Researcher: A methionine, with its flexible, greasy side chain, stands out in one strand of this site. The target is a bacterial repeat domain-containing protein from a Verrucomicrobiota bacterium, possibly just one domain of it, and the binder is a nanobody, numbered sequentially along its chain.

Target: MSHGTGGTVTPASGWKNSGTAVSISATPTSNTSVSYSFSGWAGTGTGSYSGTNNPASVTMNGPISENAAFTQSPVQVTVQTNPANRSFTVDGTSYTATQTFSWQPGSSHTIATTSPQSGDTGVRYVWSNWSGGGAISHTVAPTTNKTYTANFTTQYYLTMSAGTGGKVTPSSGWKSSGAAVSISATPAIGYTFTGWTGSGTASYTGSTNPISIMMGGPITETAAFTH

Starting nanobody: QVQLVETGGGSVQAGDSLTLSCAASERIFSNYFLGWYRQVPGKEREPVAALIGSDGPANYADSVEGRFTISRDNAKNTMYLRMSSLKPEDTAVYYCAAFRLGSSESNNGYWGQGTQVTVSS

Predicted starting complex, target first:
């Protein structure tokens, strides 16, 4: 008894009495990573079996060799993004929702995304990695079930403005979600800082200067000065 | 209307660990940007740690990275700050804060009353 890749057989190889009918069976491998199906027996020797019965019977009228063949099912491959609903391509076709594919095992496919991707006003997504590694656009050839996730960092735009009579730091720009940003207003000669007016999630309105804010969304901060 | 209450402050020695708790009056964690802040008297209130929704990473100030861990327990409606390897520089009043997610919310957020942490050398 022998077998190709993708399963097991019973009974094991061994001596049997002449004229004995022996039941042979093949068990395909099936788990979360791979799935096989039984393809057939190839037998040699008097009383052997060749065909697709499983189990099958052989009669021991001499030495018998039986080989079980298995065929791998298509692999189930999931391609998605985190955060969800970012744009990606598989073999040049664009998607935004999570996709599941049935591919021939070991076939070559291109997965790709772009960076940055715009969200709502003041929101963007910057590609960090694919969960399995590789460049932003690269080929994969899985032989088992796989999930490929494009991971993105969310960024929010910080708008910084100064009224007449001073300067602000930092300059306007993109910041990572949750980042702590120290904002500072510097009055010009003859002016006094009077306060920040902020809008957006976790913005600051008040007179503390400098002040650290956390980027909870797009934020505008405007410093005011009086002469 | 969200109410936040910090507990777990106290006096400890340098090198010790302490865990702060922030209990919320309603379920907030999937719909809010959550943060821990601290203030030393005479200085600005500064951010310490942030937890962004259910699917974002935690963020930390440089001065606490590797030592502090923010987390949440949705069943208890409570956020935590686990502080290890405490230094005298960590002495401050610690506040938790919650900011409702959504572009239509423009506010300074909801804040707790604060809890004192004192680290002796």
């Amino acid at each position: 008894m022998s077998h190709g890749t993708g399963g097991t057989v019973t009974p094991a190889s061994g001596w049997k009495n002449s004229g004995t009918a022996v039941s042979i069976s093949a068990t395909p491998t099936s788990n979360t990573s791979v799935s096989y199906s039984f393809s057939g027996w190839a037998g040699t020797g008097t009383g052997s079996y060749s065909g697709t019965n499983n189990p099958a019977s052989v009669t021991m009228n001499g030495p018998i060799s039986e080989n079980a063949a298995f065929t791998q099912s298509p692999v189930q491959v999931t391609v998605q993004t985190n955060p969800a609903n970012r744009s990606f391509t598989v073999d040049g076709t664009s998607y935004t929702a999570t996709q599941t594919f049935s591919w021939q095992p070991g076939s070559s496919h291109t997965i790709a995304t772009t960076s940055p991707q715009s969200g709502d006003t003041g929101v963007r997504y910057v590609w960090s990695n694919w969960s399995g590694g590789g460049a932003i656009s690269h080929t994969v050839a899985p032989t088992t079930n796989k999930t490929y996730t494009a991971n993105f960092t969310t960024q929010y735009y910080l708008t910084m403005s100064a009224g007449t009579g001073g300067k602000v730091t930092p300059s306007s720009g993109w910041k990572s979600s949750g980042a702590a940003v120290s904002i500072s207003a510097t009055p010009a000669i003859g002016y006094t800082f009077t306060g920040w007016t902020g809008s957006g999630t976790a913005s600051y309105t008040g007179s503390t200067n400098p002040i650290s804010i956390m980027m909870g969304g797009p934020i505008t901060e405007t410093a005011a000065f009086t002469h | 209307q969200v109410q936040l209450v910090e507990t777990g402050g106290g006096s400890v020695q340098a090198g010790d660990s302490l865990t702060l708790s922030c209990a919320a009056s309603e379920r907030i964690f999937s719909n809010y940007f959550l943060g821990w802040y601290r203030q030393v008297p005479g200085k600005e209130r500064e951010p310490v740690a942030a937890l962004i929704g259910s699917d974002g990473p935690a963020n930390y100030a440089d001065s606490v990275e590797g030592r502090f861990t923010i987390s949440r327990d949705n069943a208890k409606n409570t956020m935590y700050l686990r502080m290890s390897s405490l230094k005298p520089e960590d002495t401050a009043v610690y506040y938790c804060a919650a900011f409702r997610l959504g572009s239509s919310e423009s506010n300074n957020g909801y804040w707790g009353q604060g809890t004192q942490v004192t680290v002796s050398s």

Modeller: All structures and outcomes here are inferred by computation, not measured. Each design is compared with the parent sequence, the best so far. The starting nanobody has no reliable pose, so its contacts are unknown.

Researcher: What does F33H/E105L do, in the binding loops CDR1 and CDR3?

Modeller: Predicted binding is weaker. The pose stays uncertain, and neither edit can be blamed individually.

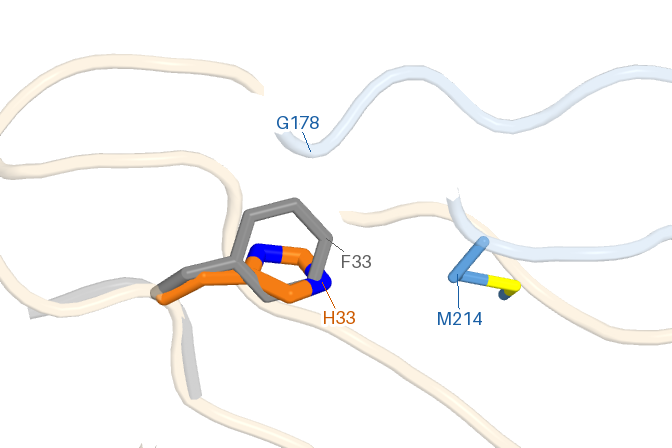
F33H near target Gly178 and Met214, with the old binder laid onto the new pose, the old side chain gray, the new one orange and target residues blue. Each close-up shows one of several predicted models, with close polar atoms joined by dashes; the text goes by what most predictions agree on, which may be fewer bonds.

Researcher: And E105L alone?

Modeller: It also comes out behind in the prediction, so the histidine need not explain the previous loss. With no settled pose, contacts offer no reason.

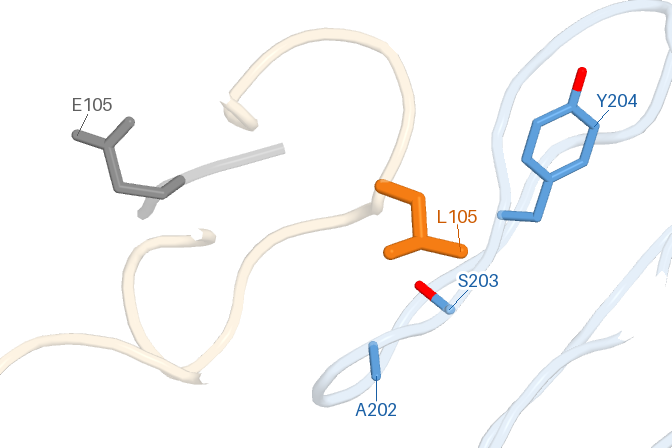
E105L near target Ala202, Ser203 and Tyr204, with the old binder laid onto the new pose.

Researcher: What about G102L, adding a side chain in CDR3?

Modeller: Predicted binding is about the same. The nanobody still lacks a convincing placement, so this says little about the room there.

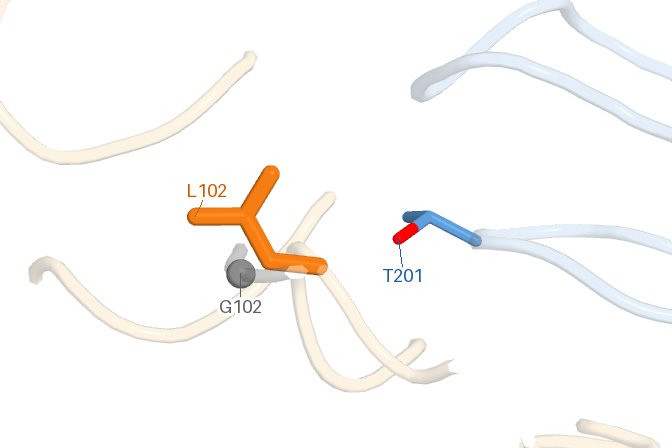
G102L near target Thr201.

Researcher: R100G strips a charged side chain from that loop. What follows?

Modeller: It is a poorer predicted binder. Glycine may loosen the loop, but there is no dependable pose to check.

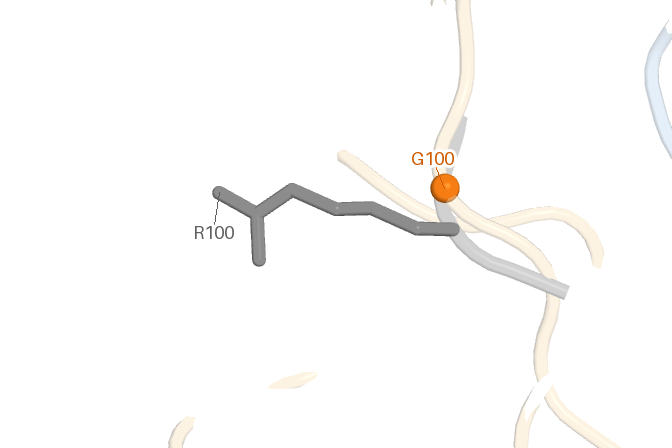
R100G, with no target residue close enough to draw.

Researcher: How does F33L fare in CDR1?

Modeller: Predicted binding is far stronger, and this becomes the parent sequence. A credible pose appears, with Leu33 against target Met214. Leucine is greasy like phenylalanine but smaller and not flat, so it probably fits the methionine better.

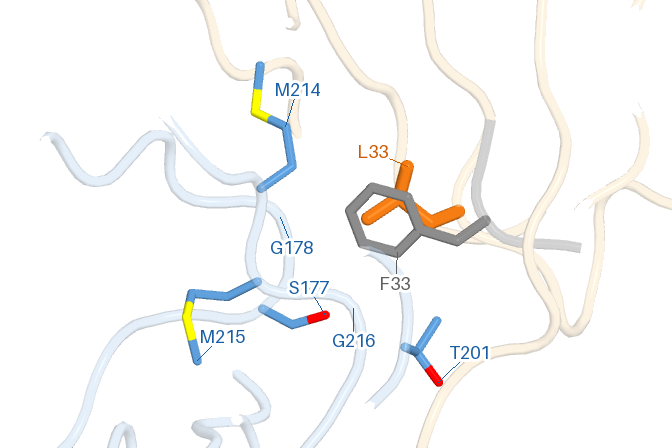
F33L with target Met214, Met215 and Gly216 among its neighbours.

Researcher: What does P57I do in CDR2?

Modeller: Pro57 has no consistent target contact. The edit is predicted to be harmful. Ile57 finds no partner either, and the pose shifts: binder Glu44 loses target Tyr204, while binder Asn59 moves its hydrogen bond from the backbone of Gly178 to that of Ser177. The cost seems indirect.

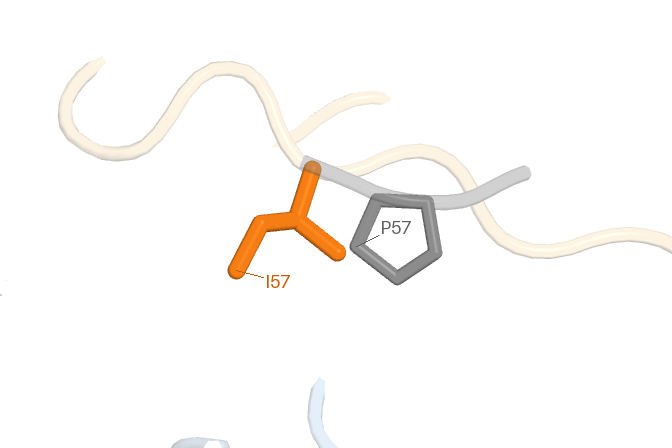
P57I, with no target residue close enough to draw.

Researcher: And F99W/N107L in CDR3?

Modeller: Phe99 rests on target Thr201 and Ala202, and Asn107 grazes the loop from Gly200 to Ser203. The pair is predicted to diminish binding sharply. The pose becomes unreliable, perhaps from the larger ring, the lost polar group or both.

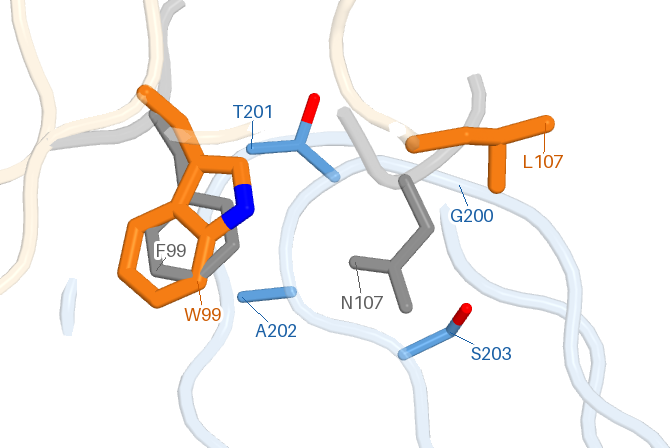
F99W/N107L beside target Gly200 to Ser203.

Researcher: What if that position takes F99Q?

Modeller: This gives up the ring lying on Thr201 and Ala202. It is predicted to be harmless, though no gain, so Phe99 stays. Gln99 still leans on Thr201 while contacts elsewhere rearrange, suggesting that an aromatic ring is not essential.

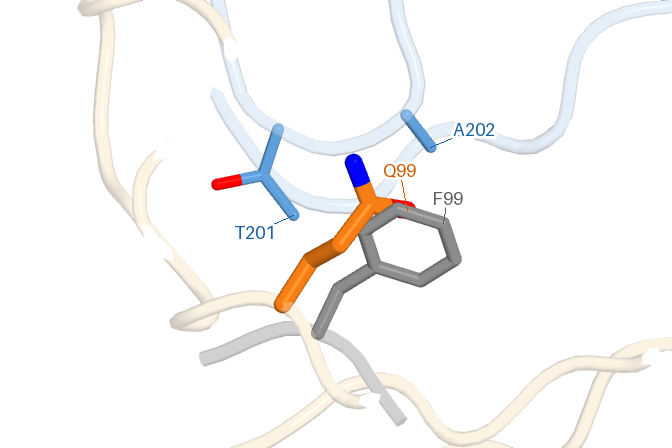
F99Q beside target Thr201 and Ala202.

Researcher: D55E lengthens an acid in CDR2. Does that matter?

Modeller: Asp55 only brushes target Asn82. The design comes out behind in the prediction. Glu55 has no lasting contact, and binder Glu44 again loses Tyr204. The extra reach apparently finds nothing while disturbing the fit elsewhere.

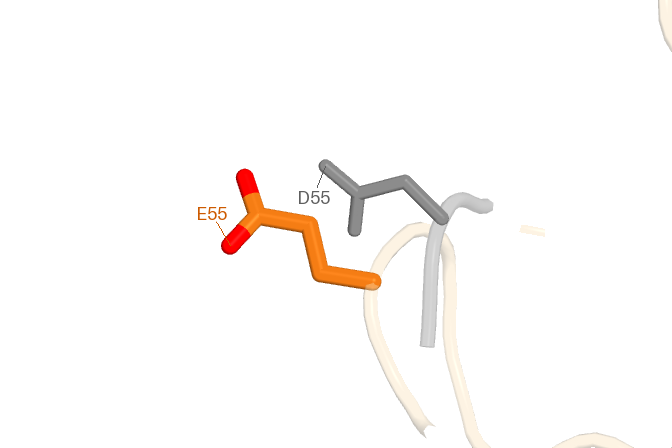
D55E, with the old binder laid onto the new pose and no target residue close enough to draw.

Researcher: What about S106T in CDR3?

Modeller: Ser106 makes a backbone-to-backbone hydrogen bond with target Thr201. Predicted binding is weaker with threonine. That bond disappears, and Thr106 merely skims Gly198, Ser199 and Gly200. Branching next to the backbone may hinder the loops' close approach.

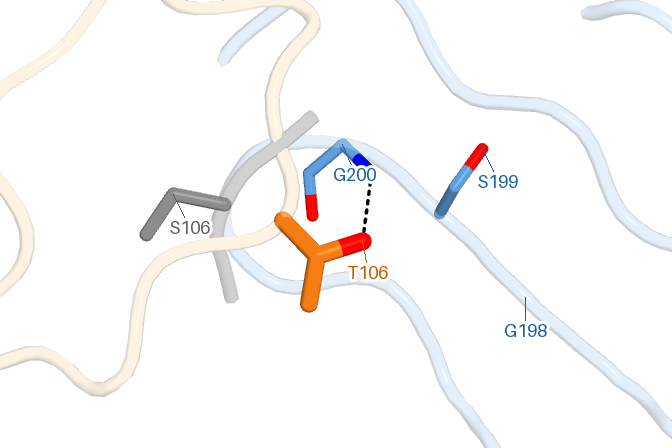
S106T beside target Gly198, Ser199 and Gly200.

Researcher: And S103N/S106R, in the same loop?

Modeller: Both serines hydrogen-bond to target Thr201 through their backbones. This is a much poorer predicted binder. No trustworthy pose remains. Larger side chains may crowd that pairing, though their shares cannot be separated.

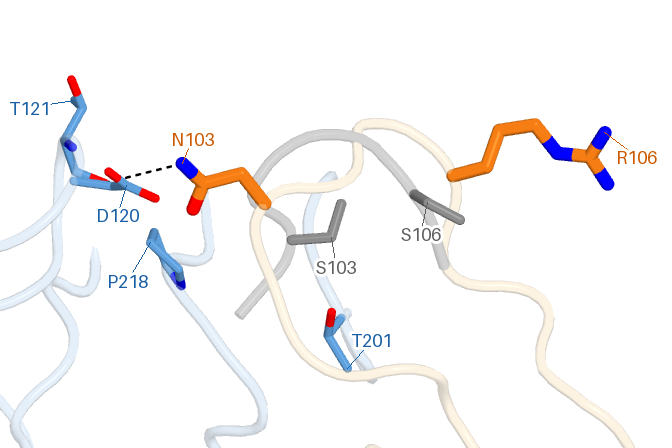
S103N/S106R with target Asp120, Thr121, Thr201 and Pro218.

Researcher: What happens with I52Y in CDR2?

Modeller: Ile52 sits against target Ser177 and Gly178. Tyrosine comes out far behind in the prediction. The pose is no longer secure, plausibly because the ring is too large for a spot so near the target's backbone.

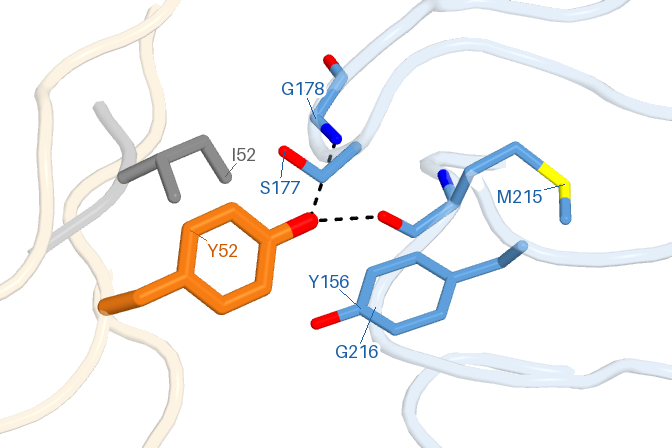
I52Y with target Tyr156, Ser177 and Gly178 among its neighbours.

Researcher: How about L101Q/G102K in CDR3?

Modeller: Leu101 lies against target Gly216, and Gly102 pairs with that residue backbone to backbone. Predicted binding is much weaker. The nanobody loses its defined placement. Lysine might disrupt the pairing, but the glutamine could contribute too.

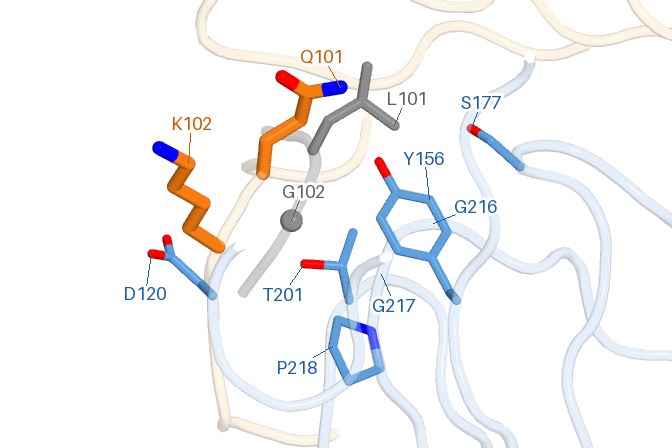
L101Q/G102K with target Tyr156, Ser177 and Gly216 among their neighbours.

Researcher: And L101E by itself?

Modeller: It replaces the same leucine on Gly216. The edit is predicted to boost binding and joins F33L in the parent sequence. Glu101 hydrogen-bonds to target Tyr156 and Ser177 and nestles against the tyrosine. Their hydroxyls can donate to a carboxylate, which leucine cannot offer, and that probably explains the gain. Binder Glu44 also picks up target Thr208 and Ile211.

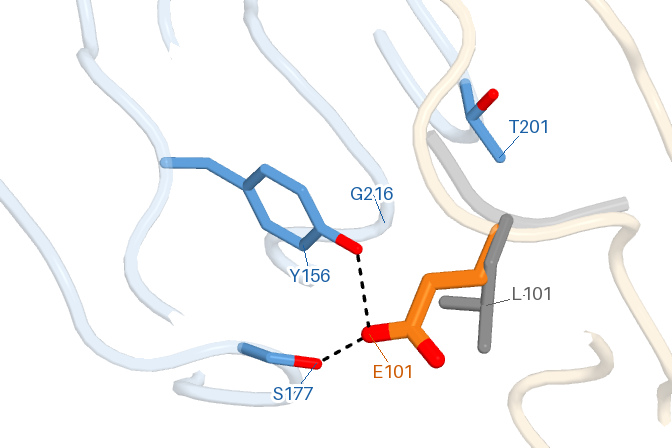
L101E with target Tyr156, Ser177, Thr201 and Gly216.

Researcher: What does I52S/P57I do in CDR2?

Modeller: In this parent, Ile52 touches target Ser177, and Pro57 still has no regular partner. The design comes out far ahead in the prediction, and both edits are carried forward. Ser52 hydrogen-bonds to Ser177, and Ile57 settles on target Thr153. Binder Ser54 gains a hydrogen bond to Thr154, and binder Asp55 meets Pro83.

A smaller residue at 52 may let the loop lie closer, giving Ile57 the partner it lacked earlier. But I52S is never seen alone, and Glu101 is now present, so the credit belongs to the pair in this setting.

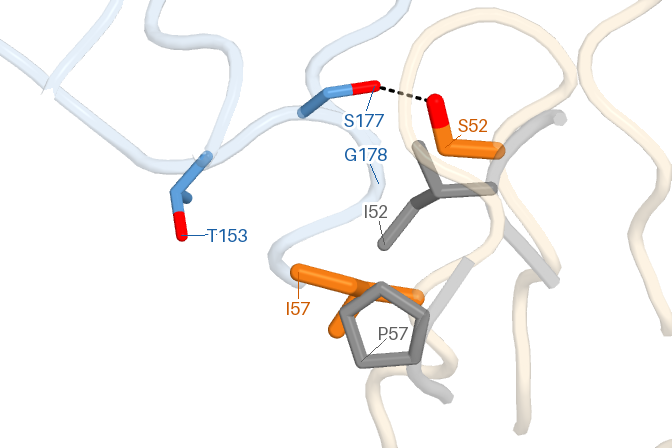
I52S/P57I with target Thr153, Ser177 and Gly178.

Researcher: And S106G in CDR3?

Modeller: Ser106 now hydrogen-bonds to the backbone of target Gly198. Predicted binding is essentially unchanged, so serine stays. Gly106 bonds backbone to backbone with Gly200 instead, and binder Pro47 loses Ile213. Given the threonine result, smallness may matter more here than a hydroxyl.

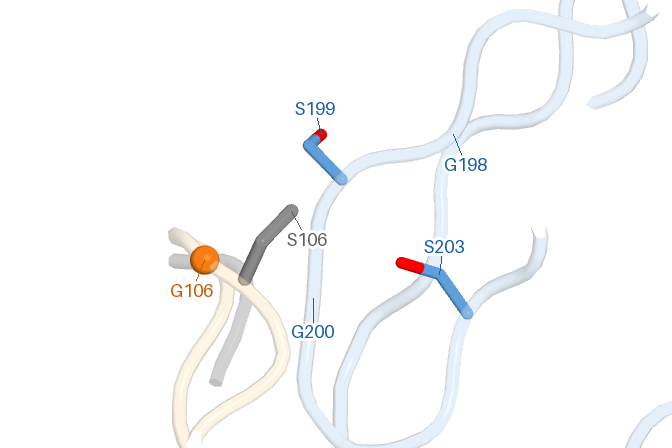
S106G with target Gly198, Ser199, Gly200 and Ser203.

Researcher: Which design is best overall?

Modeller: The one carrying F33L/I52S/P57I/L101E. It is a far better predicted binder than the start, with a confidently modelled interface.

Final nanobody: QVQLVETGGGSVQAGDSLTLSCAASERIFSNYLLGWYRQVPGKEREPVAALSGSDGIANYADSVEGRFTISRDNAKNTMYLRMSSLKPEDTAVYYCAAFREGSSESNNGYWGQGTQVTVSS

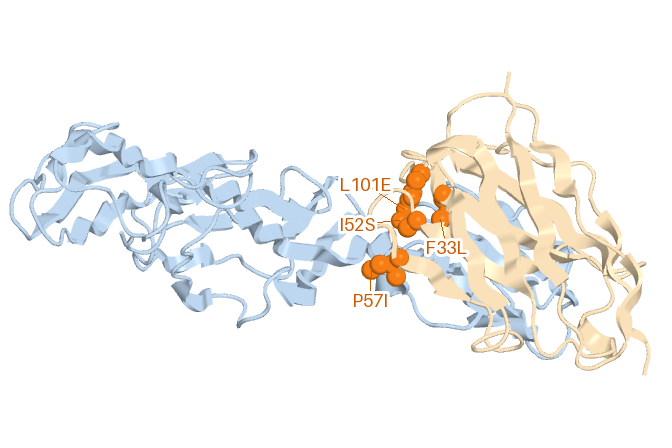
The whole final complex, with the target pale blue, the binder pale orange and side chains that differ from the start as orange spheres.

Researcher: So what does this target want from a binder?

Modeller: The predictions favor a snug, greasy surround for target Met214, made by binder Leu33, Tyr37, Pro47 and Ala50, with leucine preferred to phenylalanine at 33. They also favor polar partners for the target's hydroxyls: Glu101 for Tyr156 and Ser177, Ser54 for Thr154, and framework Glu44 for Tyr204 and Thr208. Small, polar Ser52 by Ser177 is favored together with hydrophobic Ile57 on Thr153.

In CDR3, they favor keeping Gly102, Ser103 and Ser104, whose backbones pair with target Gly216, Thr201 and Gly200 respectively, and a small residue at 106. Position 99 accepts phenylalanine or glutamine. They argue against a bulky ring at 52, branching at 106, a longer acid at 55 and isoleucine at 57 on its own. Added bulk along the CDR3 backbone pairing also looks risky, though that evidence comes mostly from combined edits.